The target is an immunoglobulin-like domain of human protogenin. The site lies along a stretch of its strands and neighbouring loops, where nonpolar side chains mix with lysines and a few acidic residues.

Target sequence: FSELSFVKEPQDVTVTRKDPVVLDCQAHGEVPIKVTWLKNGAKMSENKRIEVLSNGSLYISEVEGRRGEQSDEGFYQCLAMNKYGAILSQKAHLA

Starting minibinder, 87 residues: QSLQDKLDKLIKEAKREAKKSKDKKKAKKEMKNKLESIEASFAVDQIENGNGKPISESENGKSYRKLMLDASKIFDYYYDLIDKIIN

In silico complex, binder last:
């Protein structure tokens, strides 16, 4: 039995608009482990630019810096959970 | 509002969408997204309330594990239920 824990957590990053970025998240524990990403405390949805990778990391293919809902700037966290519990990563500022 | 109340409201909404929706695939995706948000909020609430130590052999740790196991089964059941309602 393995306690749920982060192997990698997302880190603050500064990214040029239109460039790709990966926010790391890798959890270890009793499988299956579901990884959910939060932006500013709200659950994110995937789209053509934003994908949760098979390892749990968040991939943004073209970072957008426009103000409002289309801006990718913000504080990101990954939430990892299995049937025994859940853990929440540190906040990572994407600027 | 309790977790059960949120889930009951979601199912009522899913049933309404099943009757009126012109695009079943979109309606199903929307309901599943709402369920995922409820699930994430539940997990964050448990962490913020100090219940997030899943391995403790204390009575609090055993109670937390049982809660999370029961919740996991409930969420799996509701994911399946949405598929049945909007199909």
């Amino acid at each position: 039995f393995s306690e749920l824990s982060f192997v990698k957590e997302p880190q603050d990053v500064t990214v040029t608009r239109k460039d790709p970025v990966v926010l790391d998240c890798q959890a270890h524990g009793e499988v299956p482990i579901k990884v959910t990403w939060l932006k500013n405390g709200a659950k994110m949805s995937e789209n053509k630019r934003i994908e949760v990778l098979s390892n749990g990391s968040l991939y943004i293919s073209e970072v957008e810096g426009r103000r409002g809902e289309q801006s990718d700037e913000g504080f990101y966290q990954c939430l990892a959970m299995n049937k025994y519990g859940a853990i929440l990563s540190q906040k990572a500022h994407l600027a | 509002q309790s977790l059960q109340d949120k889930l009951d409201k979601l199912i009522k909404e899913a049933k309404r969408e099943a009757k009126k929706s012109k695009d079943k695939k979109k309606a199903k995706k929307e309901m599943k997204n709402k369920l995922e948000s409820i699930e994430a909020s539940f997990a964050v609430d448990q962490i913020e309330n100090g219940n997030g130590k899943p391995i403790s052999e204390s009575e609090n740790g055993k109670s937390y594990r049982k809660l999370m196991l029961d919740a996991s089964k409930i969420f799996d059941y509701y994911y399946d239920l949405i598929d049945k309602i909007i199909n």

At the outset, the binder's second helix lies across the target's Lys34, Lys43, Leu79 and Met81, while its second strand and the start of its third helix meet target residues Lys83 to Ala86. Each round makes one or more replacements in the current lead, the best binder so far. All the structures and outcomes are computational predictions, not measurements.

We begin with I47L/G52Y. The binder's Ile47, on the second helix, rests against the target's Ala86, Ile87 and Leu88, and its loop residue Gly52 grazes that same alanine. Does the pair weaken predicted binding? Yes, it does. The variant cannot be placed reliably on the target, so there are no new contacts to read, and neither replacement can be singled out.

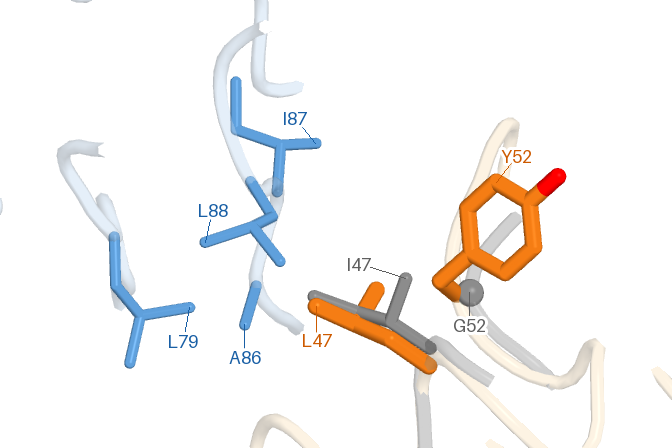
I47L/G52Y is shown with old side chains in gray, new ones in orange, and the target's Leu79, Ala86, Ile87 and Leu88 in blue. Each close-up shows one of several predicted models, with close polar atoms joined by dashes; the text counts only contacts that most of the models share.

I47A/R65H changes the same isoleucine along with the binder's Arg65, which leans from the second strand onto the target's Tyr84. Relative to the current lead, is this variant predicted to bind more tightly or more loosely? More loosely. Again no dependable arrangement emerges. Alanine may leave a nonpolar patch uncovered, but the histidine could also be responsible.

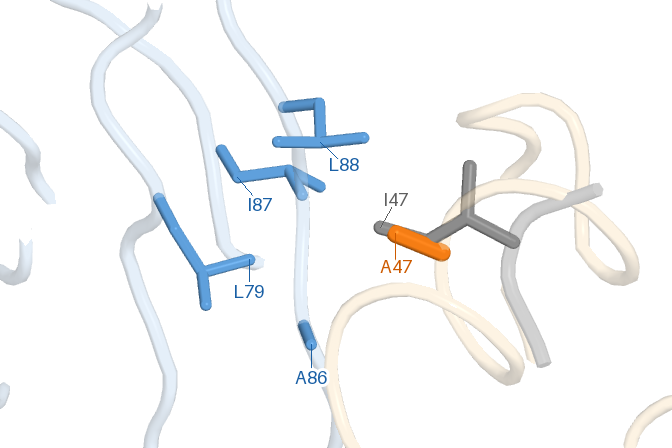
I47A is shown near the target's Leu79, Ala86, Ile87 and Leu88.

The binder's Glu39, on the second helix, forms a salt bridge with the target's Lys34 and touches its Met81. Should we expect E39G to leave binding intact, or change it? Change it, for the worse, and the modelled placement is uncertain. Glycine can supply neither side-chain contact and tends to destabilize helices, either of which might explain the loss.

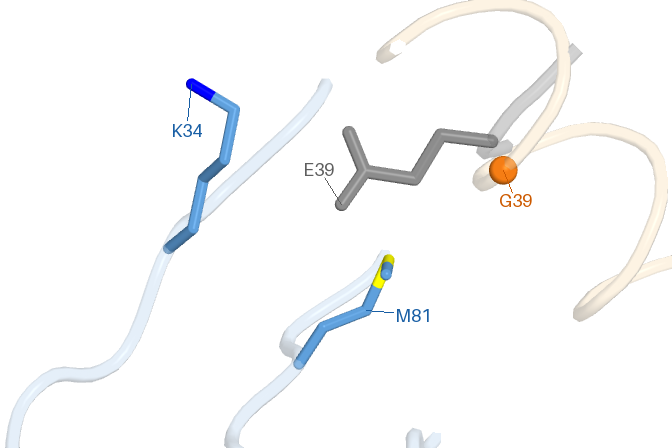
E39G is shown near the target's Lys34 and Met81.

On the same helix, Lys32 has no lasting contact with the target, and Ala40 just reaches the target's Thr36 and Leu79. Briefly, what does K32L/A40V do to predicted binding? It improves it, and this becomes the current lead. Val40 settles against the target's Thr36, Lys43 and Leu79, while Leu32 stays uninvolved. Better filling by valine is the likely reason, though the two replacements are not tested apart.

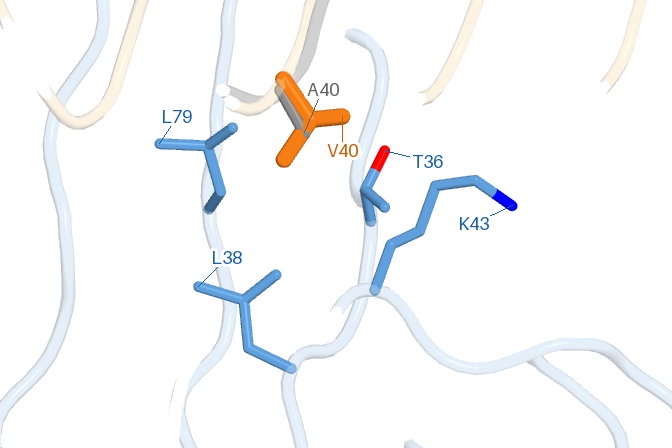
A40V is shown with the target's Thr36, Leu38, Lys43 and Leu79.

Lys66, on the binder's second strand, makes no consistent contact with the target. How is predicted binding affected by K66A? Hardly at all, so the current lead stays. Yet the binder shifts, and Ala66 forms a backbone hydrogen bond with the target's Ala86. The binder's Ile55 reaches target Ile87, and its Ser58 and Asn60 reach target Gln90, while its Glu36 loses packing against target Lys34. New contacts need not add up to a gain.

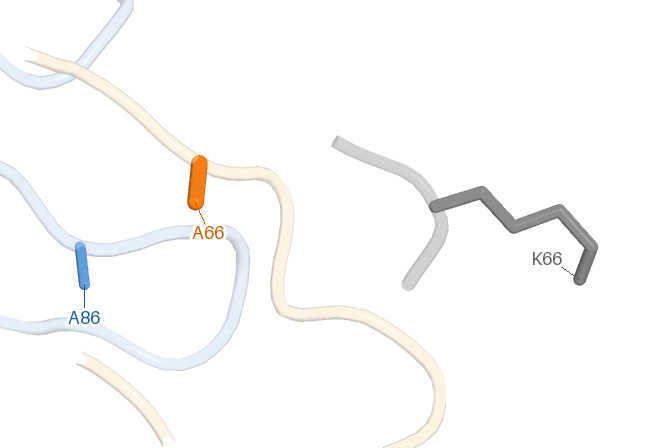
K66A is shown beside the target's Ala86, with the old binder laid onto the new pose.

Ser56, on the binder's first strand, only brushes the target's Glu3. Does S56G make this a weaker binder in the prediction? No, a stronger one, and the replacement is kept. The backbone of Gly56 now hydrogen-bonds to that glutamate. Glycine's freedom to adopt unusual backbone angles may let the chain turn toward it.

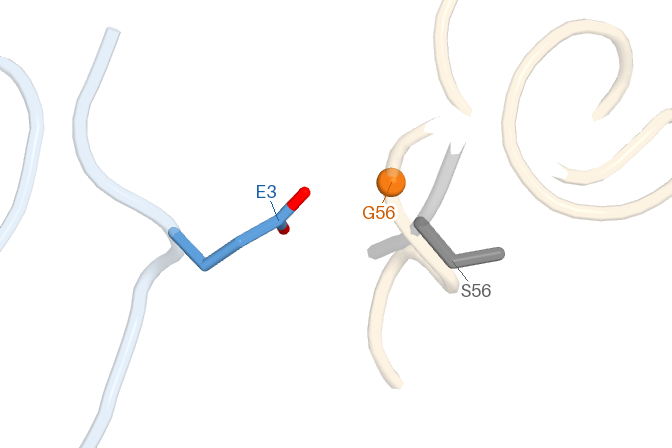
S56G is shown beside the target's Glu3.

A43F/I47F puts aromatic rings on the second helix, where Ala43 lightly touches the target's Leu79, Met81 and Ala86, and Ile47 covers target residues Ala86 to Leu88. Is the modelled binding tighter or looser than the current lead's? Looser. Phe43 presses on the residues that alanine skimmed, but Phe47 loses target Ala86, the binder shifts, and its Glu39 no longer bridges to target Lys34. Together the rings may be too bulky for the helix to sit as before.

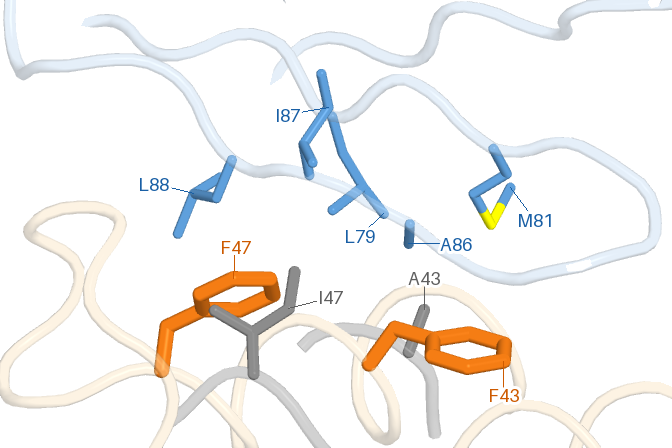
A43F/I47F is shown with the target's Leu79, Met81, Ala86, Ile87 and Leu88.

I47M alone exchanges the branched isoleucine over the target's Ala86, Ile87 and Leu88 for a longer, flexible chain. Should we expect binding to hold steady or to change? The prediction is a change for the worse. Met47 keeps those neighbours and adds the target's Leu79, so the contacts do not explain the result.

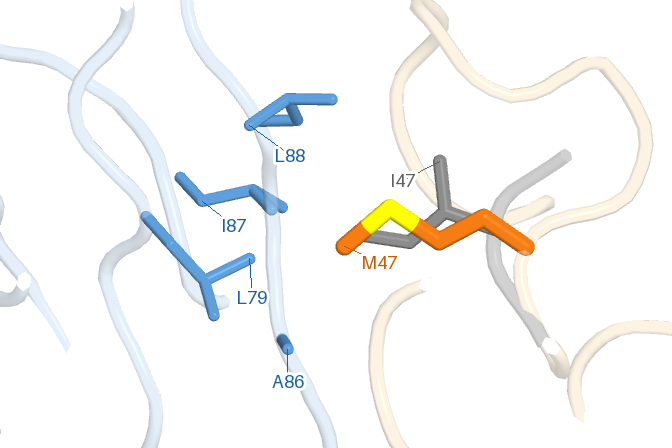
I47M is shown with the target's Leu79, Ala86, Ile87 and Leu88.

Now take N33D/K66A/L67D/L69S. In the binder, Asn33 on the second helix grazes target Lys43, and Lys66 and Leu67 have no stable partner. Leu69, on the third helix, lies against target Lys83 and Tyr84 and shares a backbone hydrogen bond with the former. In short, the effect on predicted binding? An improvement, and all four replacements carry forward.

The binder shifts, with Ala66 and Ser69 bonding backbone to backbone with the target's Ala86 and Tyr84 respectively, while the binder's Tyr64 gives up its bond to Ala86. Asp67 skims target Tyr84 and Gly85, and Asp33 has no steady partner. Better strand pairing may contribute, but K66A alone made little difference in an earlier lead, and no single replacement earns the credit.

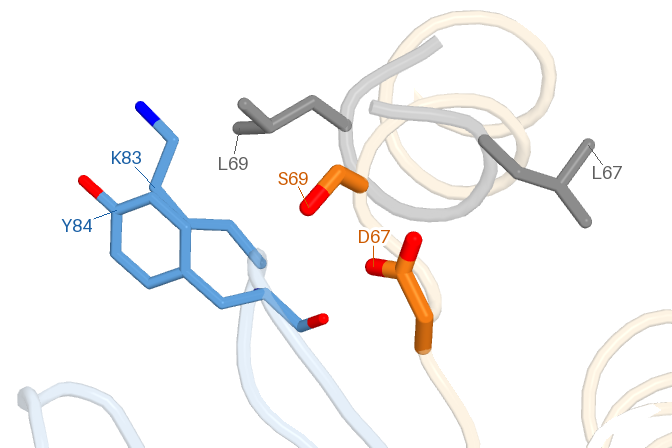
L67D/L69S is shown near the target's Lys83 and Tyr84.

The binder's Ala43 now sits against the target's Leu79. How does predicted binding respond to A43L? Negatively. Leu43 additionally reaches the target's Met81 and Ala86, but the binder's Met68 loses its hold on Ala86. The larger side chain may be competing for space that a neighbour already uses well.

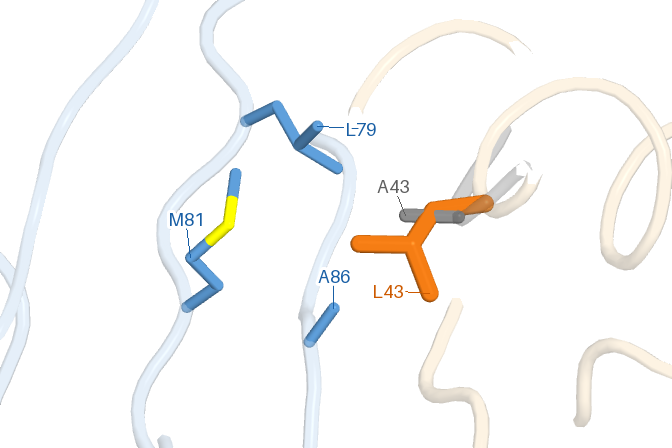
A43L is shown with the target's Leu79, Met81 and Ala86.

Consider E36Q/E39I/A43L/I55R. The binder's Glu36 forms salt bridges with target Lys34 and Lys43, and its Glu39 pairs with Lys34 and touches target Met81. Its Ala43 and Ile55 meet target Leu79 and Ile87 respectively. Is the variant predicted to be a weaker binder? Yes, far weaker. Gln36 retains only packing with Lys43, and Leu43 still meets Leu79, but Ile39 and Arg55 make no lasting contact. Losing the acids that face the lysines plausibly hurts, although A43L is already unfavorable alone.

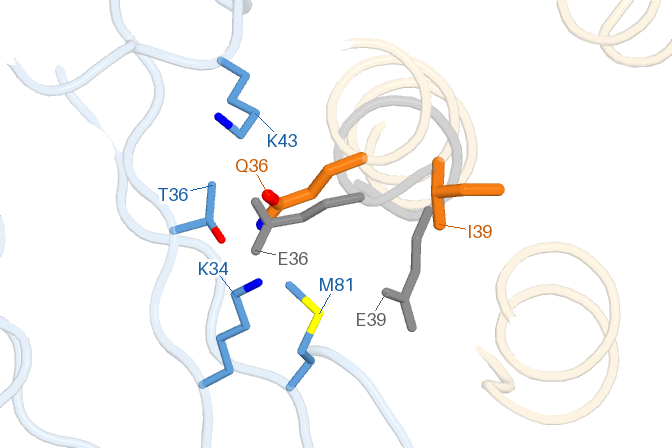
E36Q/E39I is shown with the target's Lys34, Thr36, Lys43 and Met81.

I55T/M68Y changes the binder's Ile55, against target Ile87, and its loop residue Met68, which lies over target Gly85 and Ala86 and bonds through its backbone to target Tyr84. Compared with the current lead, is predicted binding tighter or looser? Much looser. Thr55 scarcely reaches Ile87. Tyr68 keeps the backbone bond but trades Ala86 for target Met81, and the binder's Ser72 loses its hydrogen bond to target Lys83. Both thinner packing at 55 and a rigid ring at 68 could contribute.

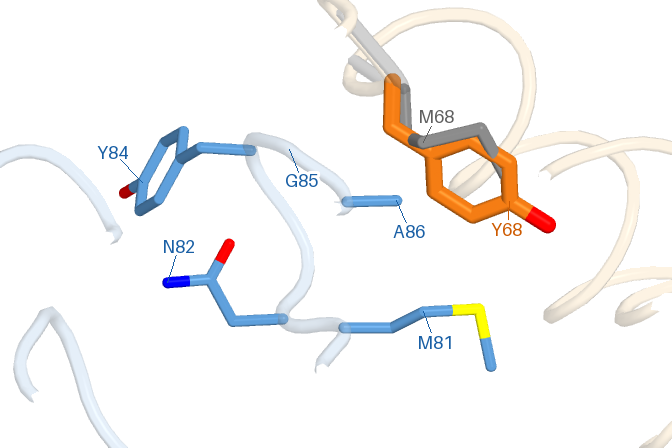
M68Y is shown with the target's Met81, Asn82, Tyr84, Gly85 and Ala86.

M68A/S72D shortens that methionine and replaces Ser72, which from the binder's third helix touches target Lys83 and hydrogen-bonds to its backbone. Should we expect binding to come through unchanged? No, it is predicted to worsen greatly. Ala68 touches and stays bonded to target Tyr84 but no longer covers Gly85 and Ala86. Asp72 finds no stable contact, and the binder's Ser69 loses its backbone bond. The pair seems to loosen this end of the interface, and an acid near a lysine is no guarantee of a salt bridge.

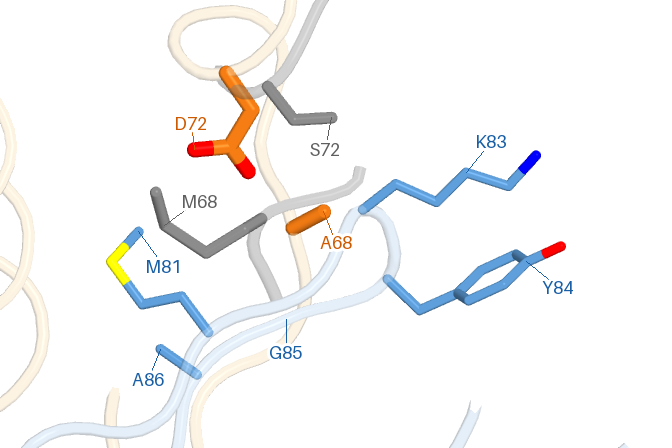
M68A/S72D is shown with the target's Met81, Lys83, Tyr84, Gly85 and Ala86.

A43I/I55V/R65M/S72Q revisits the binder residues facing target Leu79, Ile87 and Lys83. It also replaces Arg65, which now forms a salt bridge with target Glu3, bonds to the backbone of target Leu4 and lies against Ile87. What happens to predicted binding? It is badly impaired. Met65 keeps only Ile87, Val55 loses contact, and Gln72 touches Lys83 without the hydrogen bond. Ile43 spreads onto target Met81 and Ala86 as the binder's Met68 leaves the latter. Lost polar bonds and crowding may both matter.

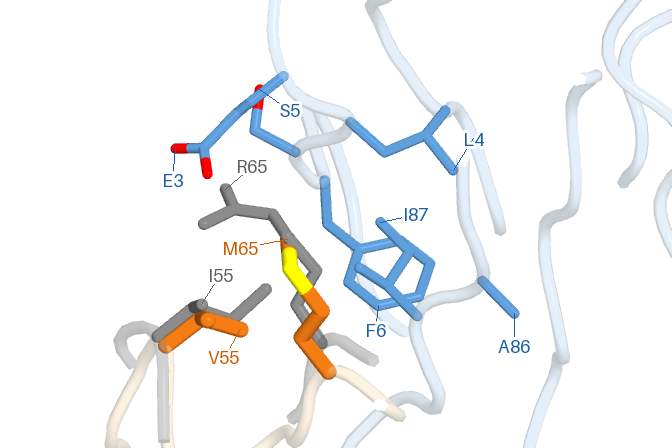
I55V/R65M is shown with the target's Glu3, Leu4, Ser5, Phe6, Ala86 and Ile87.

The binder's Ile47 still spans the target's Ala86, Ile87 and Leu88. How is modelled binding affected by I47H? Very negatively. His47 retains only Leu88. Its polar ring probably makes a poor cover for this nonpolar patch.

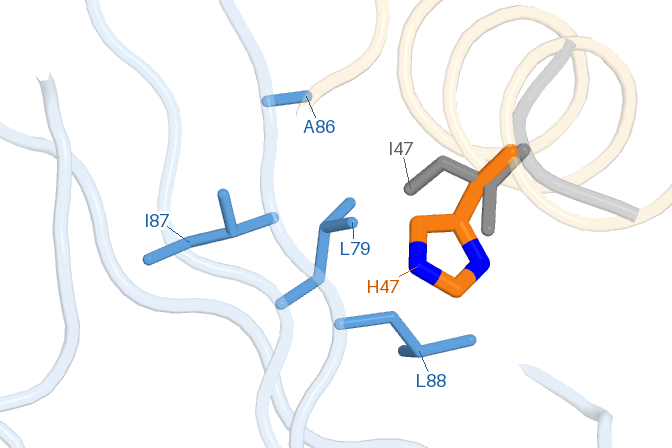
I47H is shown with the target's Leu79, Ala86, Ile87 and Leu88.

I47M replaces that same isoleucine, with the same neighbours, this time in the lead carrying N33D/K66A/L67D/L69S. Does it weaken predicted binding? No, it strengthens it, and it is kept. Met47 touches the same target residues as isoleucine. Elsewhere, the binder's Asn60 moves from target Gln90 to Lys91, and its Ser63 loses a hydrogen bond to target Glu9. These contacts do not clearly explain the reversal from the earlier round, though the binder's shifted position may suit methionine better.

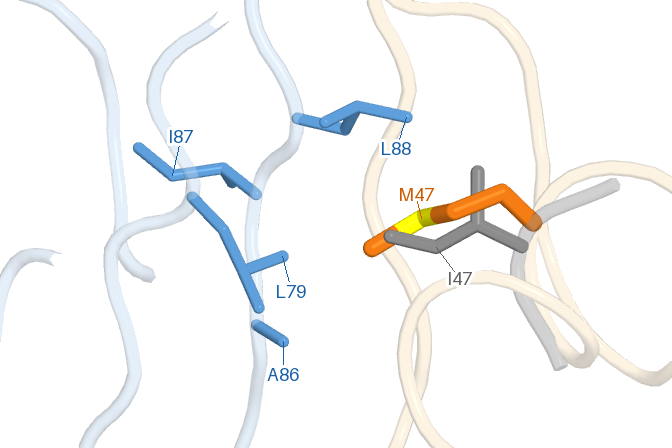
I47M is shown among the target's Leu79, Ala86, Ile87 and Leu88.

Tyr64, on the binder's second strand, pairs through its backbone with the target's Leu88. Relative to the current lead, is Y64A predicted to bind more tightly or more loosely? Far more loosely. Ala64 keeps the backbone bond, and contacts even appear elsewhere, so the interface offers no clear explanation. The ring may help hold the binder's own structure in place.

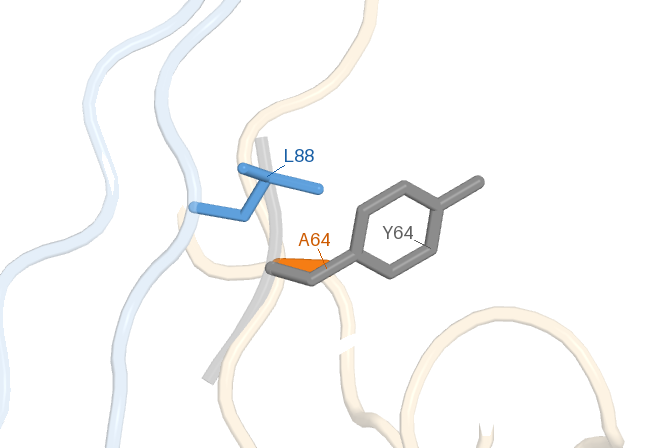
Y64A is shown beside the target's Leu88.

The best design overall carries K32L/N33D/A40V/I47M/S56G/K66A/L67D/L69S and is predicted to bind far better than the starting one.

Its sequence: QSLQDKLDKLIKEAKREAKKSKDKKKAKKEMLDKLESIEVSFAVDQMENGNGKPIGESENGKSYRADMSDASKIFDYYYDLIDKIIN

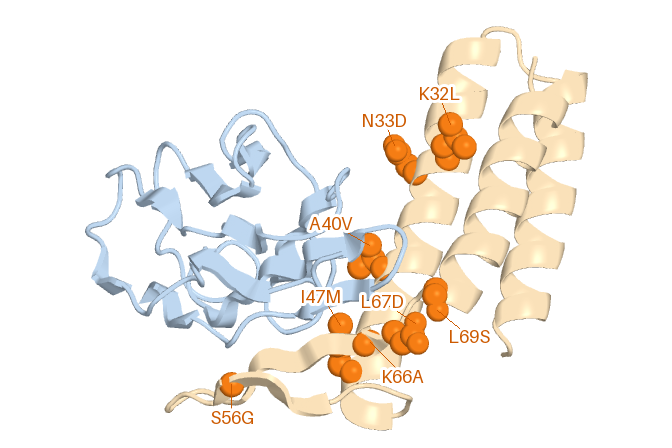
The whole final complex is shown with the target in pale blue, the binder in pale orange, and side chains that differ from the start as orange spheres.

So what does this target want from a binder? The predictions favor a strand and adjoining turn whose backbone pairs with the target's Leu88, Ala86 and Tyr84, here through binder positions 64, 66, 68 and 69. They favor keeping tyrosine at 64 and methionine at 68, and they accommodate small residues at 66 and 69. Around that segment, the preferred binder has Gly56, Ile55 against target Ile87, Arg65 reaching target Glu3 and Leu4, and Ser72 bonded to the backbone of target Lys83. The evidence for positions 55, 65, 68, 69 and 72 comes only from combined replacements.

On the binder's second helix, the predictions favor glutamates at 36 and 39, near the target's Lys34, Lys43 and Met81, followed by nonpolar residues of well-matched size: valine at 40, alanine at 43, and isoleucine or methionine at 47, depending on the surrounding design. They argue against glycine at 39, added bulk at 43, histidine at 47, trimming the ring at 64, and combinations that strip away the salt bridges and hydrogen bonds around the nonpolar centre.